# Mutating a nanobody against an HTH HARE-type domain

The target is an HTH HARE-type domain-containing protein from Methylobacteriaceae.

Target sequence: MPAFAVPVEGEAGLSETVLARRYGRAVIEAVLAVLEEVGRPMHASEILARISEQGFSLPGQDPVAALNTRLWKRSGPGGPLKRLGEAVYAPADAEEA

Starting nanobody, numbered sequentially along the chain: QVQLQESGGGLVAAGGSLRLSCAASGNSFSSLPIGWYRQAPGKERELVASIGSDGRTNYADSVKGRFTISRDNAKNTVYLAMASLKPEDTAVYYCAAGKRIVLDSSGRWGLKYKYWGQGTQVTVSS

Modelled complex:
């Protein structure tokens, strides 16, 4: 995946909804890679710092909150993430003590 | 409980290939995240590759493009295919399974693997 992709008129025939889903999945994939590379649960602010180095950005005045919202949505049963506390995340396949 | 046994190590010339196996016995293996680690003399143990319960893989930068982790759940076995081997890959390779979230005495979050194999030696000669 390129370090950063801005939704633009680059892929003929794709709706804004399809492009947004692709970006959202790329963000989550980058988050999971960071969690595996660092090897510990991380706060959303730490995660944001790492994926921003790769060229990802999130909209709005509070990008940490924007990221946290995405991560929380992916922390439900069957999802790829597990939420351990306020804005702290681990891979879903790690067991809680 | 889960017991892990590595095999497939040995002496190989630089540029060569090896395939390590990590066979598991005991409870369900297919749902466990698996990591391969290595430790060279005088160095700290480092993650080489991992495969999650969902099949997602990750690799250390030093091995990307040369090593491939894979899982055969029917055989309760995880493999590490190593190609284009370099002398710097010389180490004892360990298989680890089952990640547990822990809090240390300082209140910091961590991850520890629950089960470890005894290791298999890989030696790459120049």
């Amino acid at each position: 995946m390129p370090a950063f992709a801005v939704p633009v008129e680059g892929e003929a025939g794709l709706s804004e909804t399809v492009l947004a889903r692709r970006y959202g999945r790329a963000v989550i994939e980058a988050v999971l890679a960071v969690l595996e590379e660092v090897g510990r649960p991380m706060h959303a602010s730490e995660i944001l710092a790492r994926i921003s180095e790769q060229g990802f950005s999130l909209p709005g005045q509070d990008p940490v909150a924007a990221l946290n919202t995405r991560l929380w949505k992916r922390s439900g049963p069957g999802g790829p993430l597990k939420r351990l506390g306020e804005a702290v995340y681990a891979p879903a396949d790690a067991e809680e003590a | 409980q889960v017991q892990l046994q590595e095999s497939g190590g040995g002496l190989v010339a630089a540029g060569g290939s090896l395939r390590l196996s990590c066979a598991a016995s005991g409870n369900s293996f297919s749902s466990l995240p698996i990591g391969w680690y290595r430790q060279a003399p005088g160095k700290e143990r480092e993650l080489v590759a991992s495969i999650g319960s969902d099949g997602r893989t990750n690799y250390a930068d030093s091995v990307k493009g040369r090593f491939t982790i894979s899982r055969d759940n029917a055989k309760n076995t995880v493999y590490l295919a190593m190609a284009s081997l370099k002398p710097e890959d010389t180490a004892v390779y360990y298989c680890a399974a089952g990640k547990r979230i822990v809090l240390d005495s300082s209140g910091r979050w961590g991850l520890k693997y629950k089960y470890w194999g005894q290791g298999t030696q890989v030696t790459v000669s120049s």

All structures and effects described here are computed, with predicted complexes judged at their interface, and none is measured.

## Around the target's Asp93

Problem: The binder's Pro33 rests against target Asp93, and its Leu111 against target Gly39, Arg40 and Pro41. Its Lys99 forms salt bridges with target Glu36 and Asp93. What does Pro33Gln+Lys99Thr+Leu111Thr do?

Solution: The variant is predicted to diminish binding, and the starting design remains the incumbent. No reliable docking emerges. A positive charge and some nonpolar surface disappear together, so their effects cannot be separated.

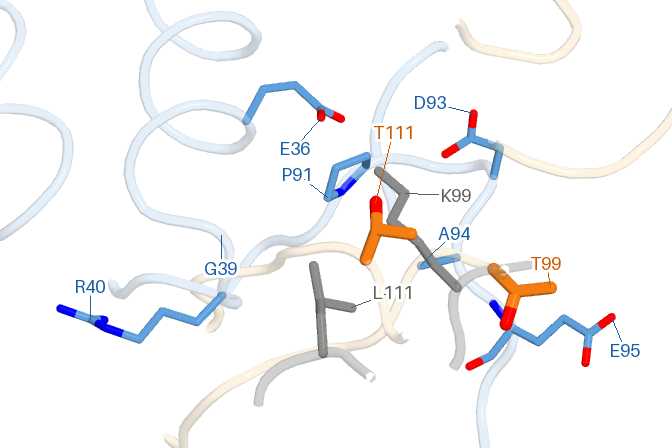
Lys99Thr and Leu111Thr overlaid on the earlier pose near target Glu36, Arg40 and Asp93, with old side chains gray, new ones orange and target residues blue. Here and below, any dashes link polar atoms that lie close in one sampled model; some don't hold up in repeat predictions, and the text doesn't count them.

Problem: Take binder position 33 alone, in CDR1, where proline lies against target Asp93. How does Pro33Asp fare?

Solution: It is predicted to diminish binding, and the complex cannot be placed with confidence. Losing the rigid ring may unsettle the loop, and neighbouring carboxylates could also repel.

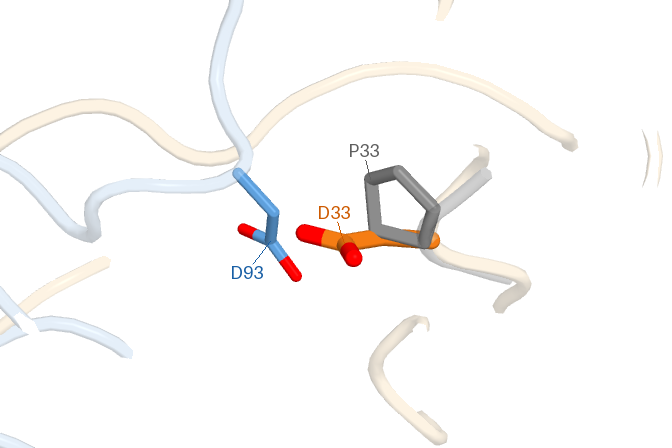
Pro33Asp overlaid on the earlier pose, beside target Asp93.

Problem: What if Pro33Gln puts an uncharged amide at that same contact with target Asp93?

Solution: Predicted binding again diminishes, with no dependable pose. Charge repulsion therefore cannot be the whole story at this position, and proline's compact shape probably matters.

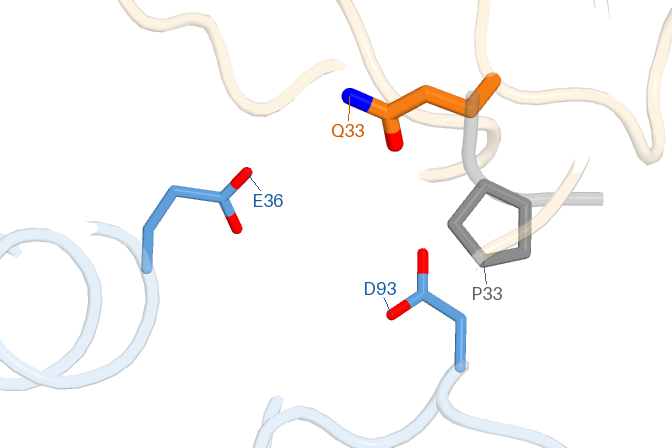
Pro33Gln with target Glu36 and Asp93.

Problem: The binder's Ser53, in CDR2, joins Pro33 in touching target Asp93 and adds a backbone hydrogen bond, while Leu111 covers target residues 39 to 41. What comes of Pro33Thr+Ser53Arg+Leu111Phe?

Solution: This combination is expected to diminish binding, so the incumbent stays. Its docking is uncertain. Removing Pro33 may be enough to explain that, but none of these three mutations is tested alone.

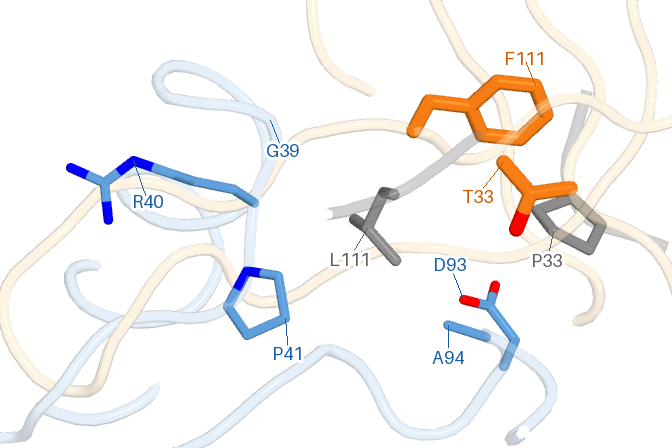
Leu111Phe and Pro33Thr overlaid on the earlier pose, near target Arg40, Pro41 and Asp93.

## CDR3 and its surroundings

Problem: In CDR3, the binder's Lys99 bridges target Glu36 and Asp93, leans on Ala94 and bonds backbone to backbone with Glu95. What does Lys99Arg change?

Solution: It is predicted to boost binding and becomes the incumbent. Arginine keeps all those contacts, and binder Asn58 now also touches target Glu37. The broad guanidinium group plausibly spans two carboxylates better than lysine's single amine.

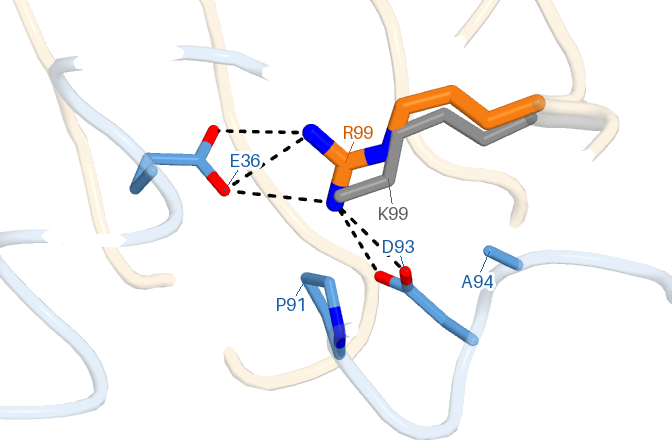
Lys99Arg among target Glu36, Pro91, Asp93 and Ala94.

Problem: The binder's Gly110, also in CDR3, only grazes target Arg40 and Pro41. What follows from Gly110Thr?

Solution: The mutation is predicted to diminish binding sharply, leaving no trustworthy pose. Such faint contacts do not explain this. Threonine branches right next to the backbone, which might distort the loop.

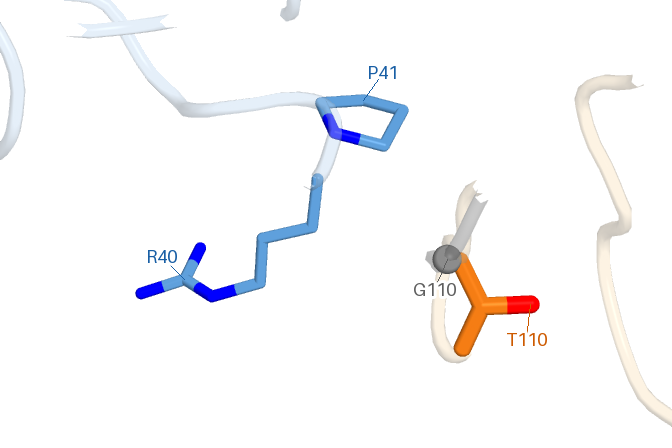
Gly110Thr beside target Arg40 and Pro41.

Problem: The binder's Ile34, in CDR1, has no consistent contact with the target. How does Ile34Met compare with the incumbent?

Solution: Predicted binding is essentially unchanged, and the mutation is not kept. Methionine also stays off the target, although binder Arg56 gains a contact with target Glu36. One hydrophobic residue apparently serves as well as the other.

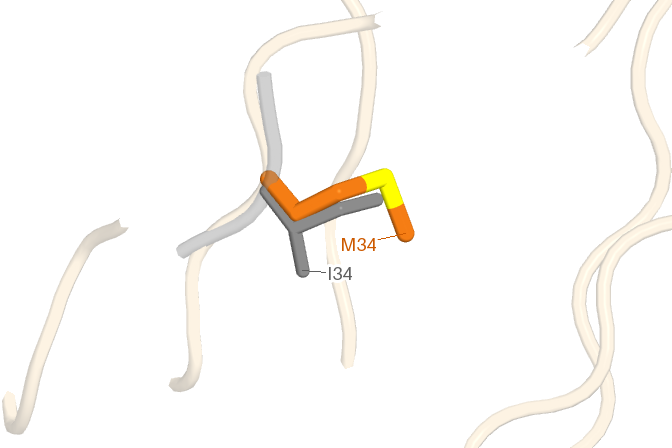
Ile34Met, with no target residue near enough to draw.

Problem: The binder's Ile101, in CDR3, nestles among target Leu84, Ala90, Ala94, Glu95 and Glu96, and its backbone hydrogen-bonds to that of Glu95. What is the effect of Ile101Phe?

Solution: It is predicted to diminish binding greatly. No convincing complex forms, perhaps because a flat aromatic ring cannot fit the space that isoleucine fills.

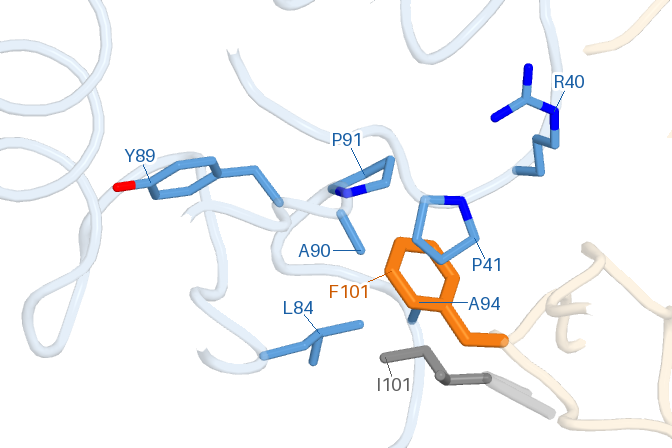
Ile101Phe overlaid on the earlier pose, near target Pro41, Leu84, Ala90 and Ala94.

Problem: Ile101Leu offers those same target neighbours an isomer of the original side chain. What happens?

Solution: This too is predicted to diminish binding steeply, and the docking becomes unreliable. Size and hydrophobicity hardly change, so shape seems decisive. Isoleucine's branch near the backbone may both fill the site and favor an extended chain that pairs with target Glu95.

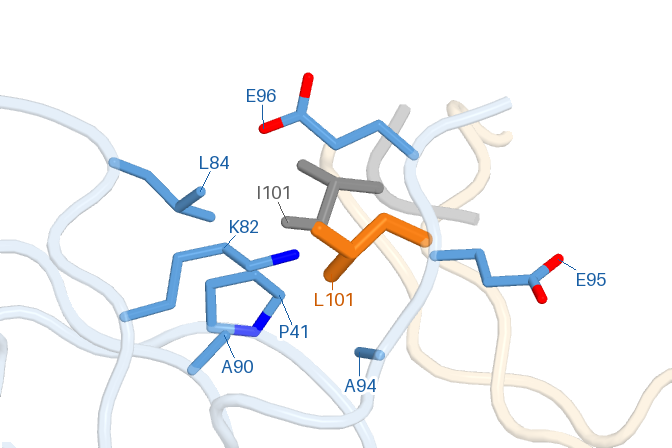
Ile101Leu among target Leu84, Ala90, Ala94, Glu95 and Glu96.

Problem: The incumbent's Arg99 pairs with both Glu36 and Asp93 of the target. Where does Arg99Gly leave it?

Solution: The variant is predicted to diminish binding severely and finds no settled pose. Glycine can make neither salt bridge, and its flexibility may loosen the loop as well.

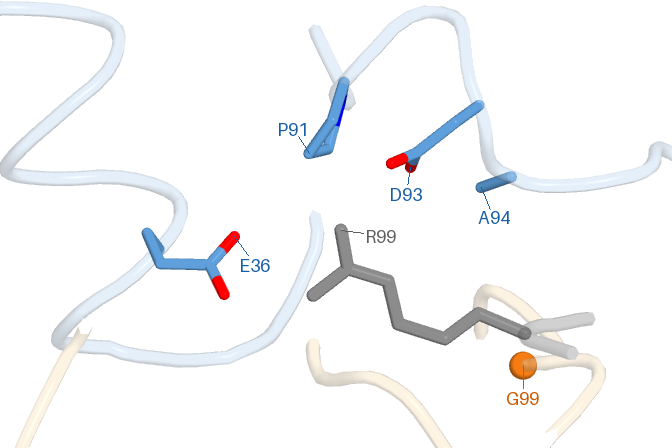
Arg99Gly overlaid on the earlier pose, with target Glu36 and Asp93.

Problem: The binder's Leu103 lies in CDR3 without any lasting target contact. What does Leu103Arg do?

Solution: It is predicted to boost binding substantially, and this variant, which retains Arg99, is the new incumbent. Arg103 makes no lasting contact either, so contacts do not account for the gain. Longer-range attraction to the target's acidic tail is one possibility.

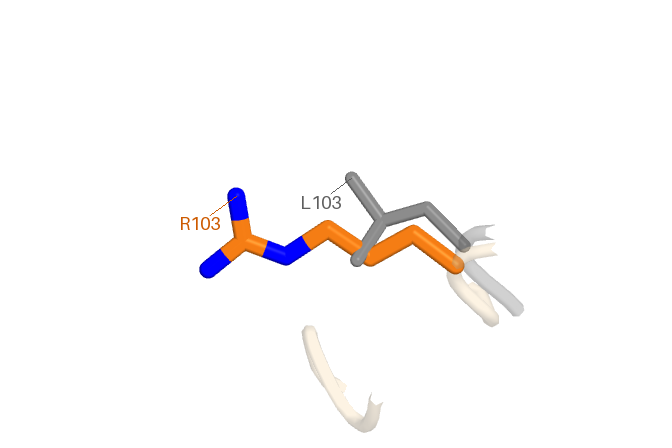
Leu103Arg, with no target residue close enough to show.

## CDR2 and the target helix

Problem: The binder's Arg56, in CDR2, forms a salt bridge with target Glu29 and lies along Leu32 and Glu36 of the same helix. How does Arg56Gln fare?

Solution: It is predicted to diminish binding markedly. Glutamine keeps only the contact with target Leu32, and binder Asn58 leaves target Glu37. New contacts elsewhere, including a backbone hydrogen bond between binder Leu111 and target Gly39, do not compensate. The lost ion pair is the likeliest cause.

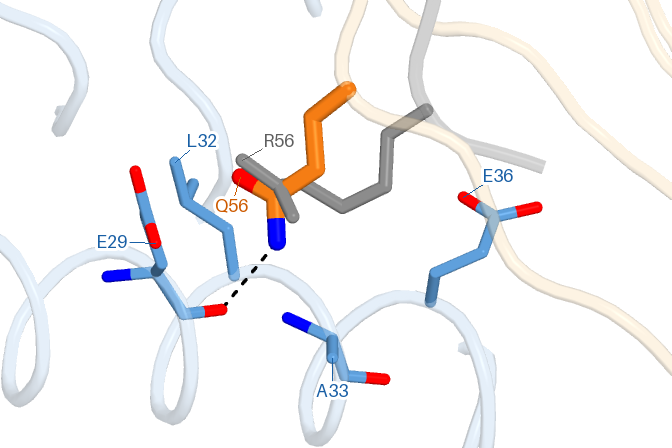
Arg56Gln facing target Glu29, Leu32, Ala33 and Glu36.

Problem: Next door, the binder's Thr57 just brushes target Glu36. What results from Thr57Asp?

Solution: Binding is predicted to stay about level, and the incumbent stands. Aspartate is equally marginal to the interface, probably too far from the target's acids for its charge to matter much.

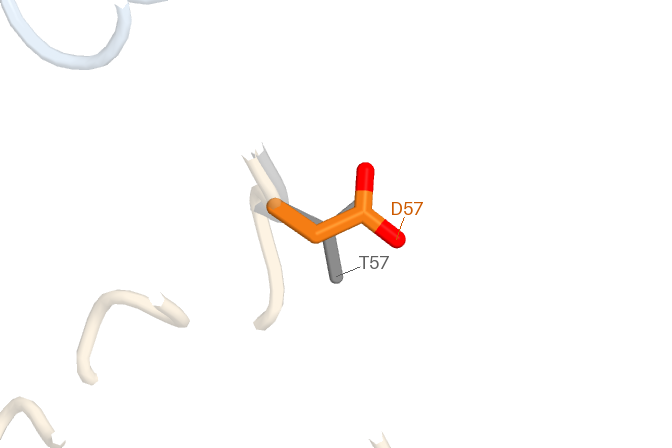
Thr57Asp, with no target residue within drawing range.

Problem: In the binder, Ile51 scarcely reaches target Glu36, Asp54 has no regular partner, and Arg99 bridges target Glu36 and Asp93. What about Ile51Val+Asp54Tyr+Arg99Glu?

Solution: Together they are predicted to diminish binding heavily, and no credible pose remains. A glutamate between two target acids is the natural suspect, given the result with Arg99Gly, although the other mutations may contribute.

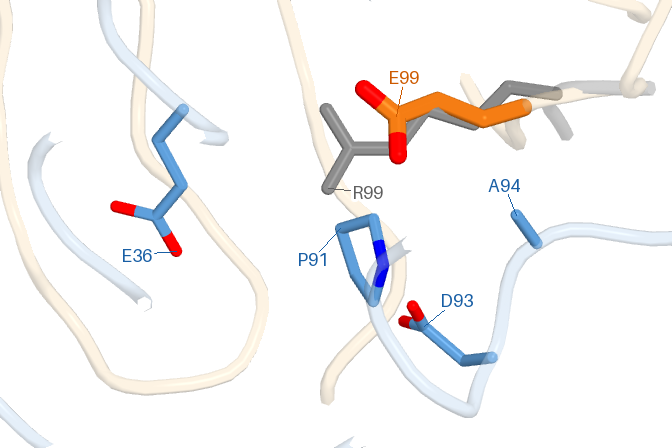
Arg99Glu near target Glu36 and Asp93.

## The target's loops, helix and tail

Problem: The incumbent's Ile101 now touches target Pro41 as well as Leu84, Ala90 and residues 94 to 96. What does Ile101Pro bring?

Solution: It is predicted to diminish binding drastically. The nanobody docks differently, with proline against target Gly39, Pro91 and Ala94. A backbone hydrogen bond to target Glu95 persists, but the packing on Leu84 and Ala90 is gone, again suggesting that the site needs isoleucine's shape.

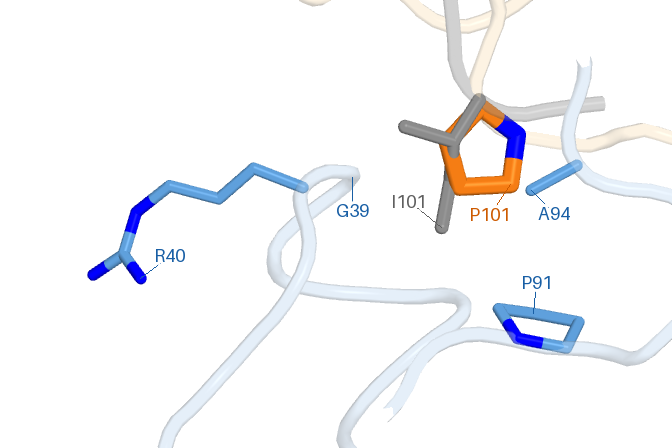
Ile101Pro near target Gly39, Pro91 and Ala94, with the old binder superposed on the new pose.

Problem: The binder's Ser31 and Ile34 have no stable target partners, and its Gly52 skims target Glu36 and Asp93. How does Ser31Arg+Ile34Met+Gly52Thr compare?

Solution: The trio is predicted to boost binding, and all three mutations enter the incumbent. Thr52 presses against target Glu36 and binder Arg99 touches target Pro91, while binder Ser50 loses its hydrogen bond to Glu36. Arg31 and Met34 stay off the target. Added packing or positive charge could be responsible, but no single mutation can be credited, and Ile34Met alone was neutral earlier.

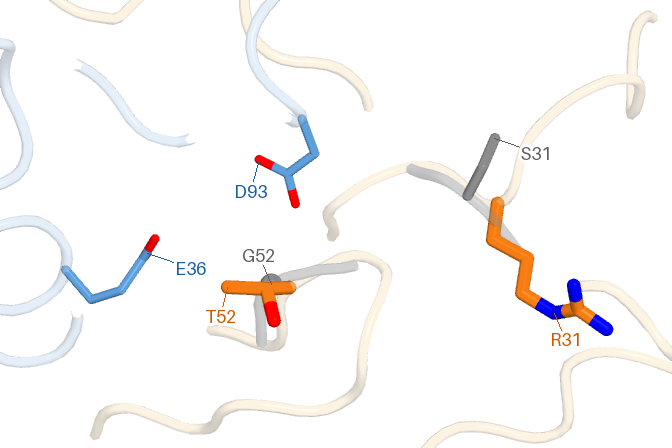
Gly52Thr and Ser31Arg, with target Glu36 and Asp93.

Problem: The binder's Ser53 hydrogen-bonds to target Asp93, its Arg100 lightly touches target Glu95, and its Leu111 covers target residues 39 to 41. What is the outcome of Ser53Asn+Arg100Val+Leu111Pro?

Solution: The variant is predicted to diminish binding strongly. The pose shifts, Asn53 and Pro111 lose steady contact, and Val100 only grazes target Asp93 and Glu95. Giving up two anchors and a positive charge at once probably explains it, in unknown proportions.

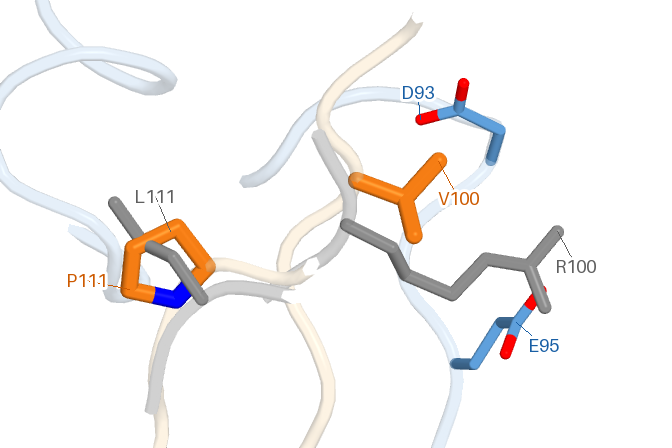
Leu111Pro and Arg100Val with target Asp93 and Glu95, the old binder superposed on the new pose.

Problem: The binder's Asn58, in CDR2, sits against target Glu36 and hydrogen-bonds to its backbone. What does Asn58Ile do?

Solution: It is predicted to diminish binding considerably. Isoleucine touches target Leu32, Ala33 and Glu36, but its side chain cannot hydrogen-bond. Binder Leu47 and Ser50 engage Glu36 as Thr52 lets go. The amide's specific bond seems to be worth more than the extra nonpolar contact.

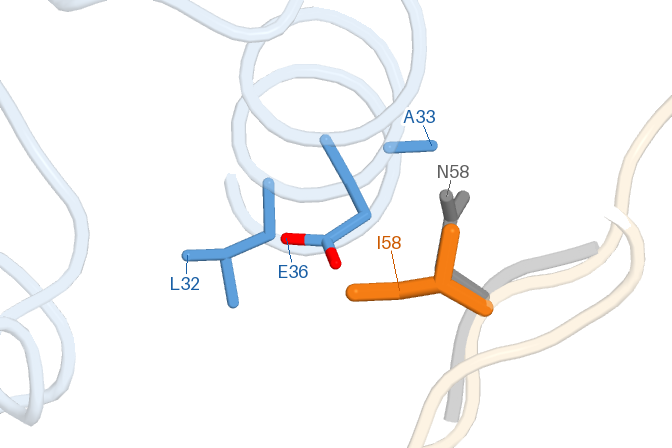
Asn58Ile beside target Leu32, Ala33 and Glu36, with the old binder superposed on the new pose.

Problem: The binder's Gly110 still makes only glancing contact with target Arg40 and Pro41. How does Gly110Tyr turn out?

Solution: Predicted binding holds roughly steady, so the incumbent is retained. Tyrosine's contacts are just as faint. Bulk alone thus seems an unlikely explanation for Gly110Thr, although that mutation was made in an earlier incumbent.

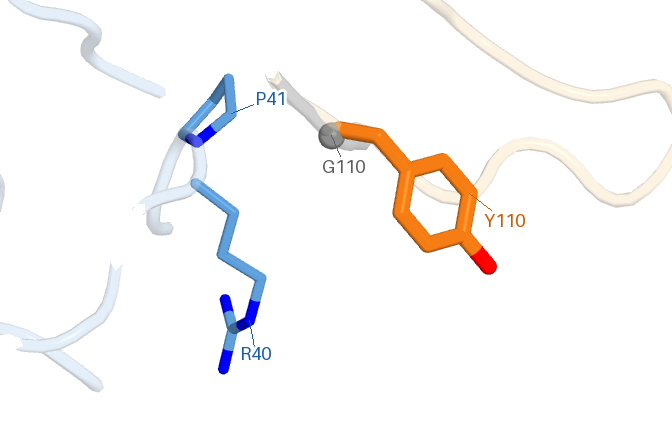
Gly110Tyr beside target Arg40 and Pro41.

## The whole interface

The best design carries Ser31Arg+Ile34Met+Gly52Thr+Lys99Arg+Leu103Arg. Its interface is modelled with confidence, and it is predicted to bind far better than the starting nanobody.

Final sequence: QVQLQESGGGLVAAGGSLRLSCAASGNSFSRLPMGWYRQAPGKERELVASITSDGRTNYADSVKGRFTISRDNAKNTVYLAMASLKPEDTAVYYCAAGRRIVRDSSGRWGLKYKYWGQGTQVTVSS

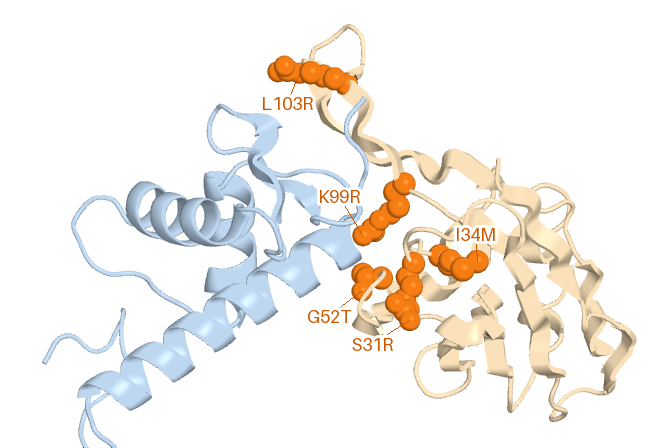
The final complex, with the target pale blue, the binder pale orange and side chains that differ from the start as orange spheres.

The predictions favor a binder that meets this target's acids with positive charge: Arg99 between target Glu36 and Asp93, and Arg56 at target Glu29. Binder Lys114 also pairs with target Glu95, though it was never varied. Arginine at binder position 103 is favored too, without a steady contact to explain it.

The nonpolar contacts appear to depend on shape. The models prefer binder Ile101 against target Leu84 and Ala90, and Pro33 against target Asp93. Binder Trp109 and Leu111 cover the area around target Pro41, though neither was tested alone. In the binder's CDR2, Asn58 supplies an amide for the backbone of target Glu36, Thr52 rests on that same residue, and Ser53 hydrogen-bonds to target Asp93.

On the binder, the predictions argue against removing the positive charge at 56 or 99, replacing Pro33, swapping Ile101 even for leucine, putting isoleucine at 58, or putting threonine at 110.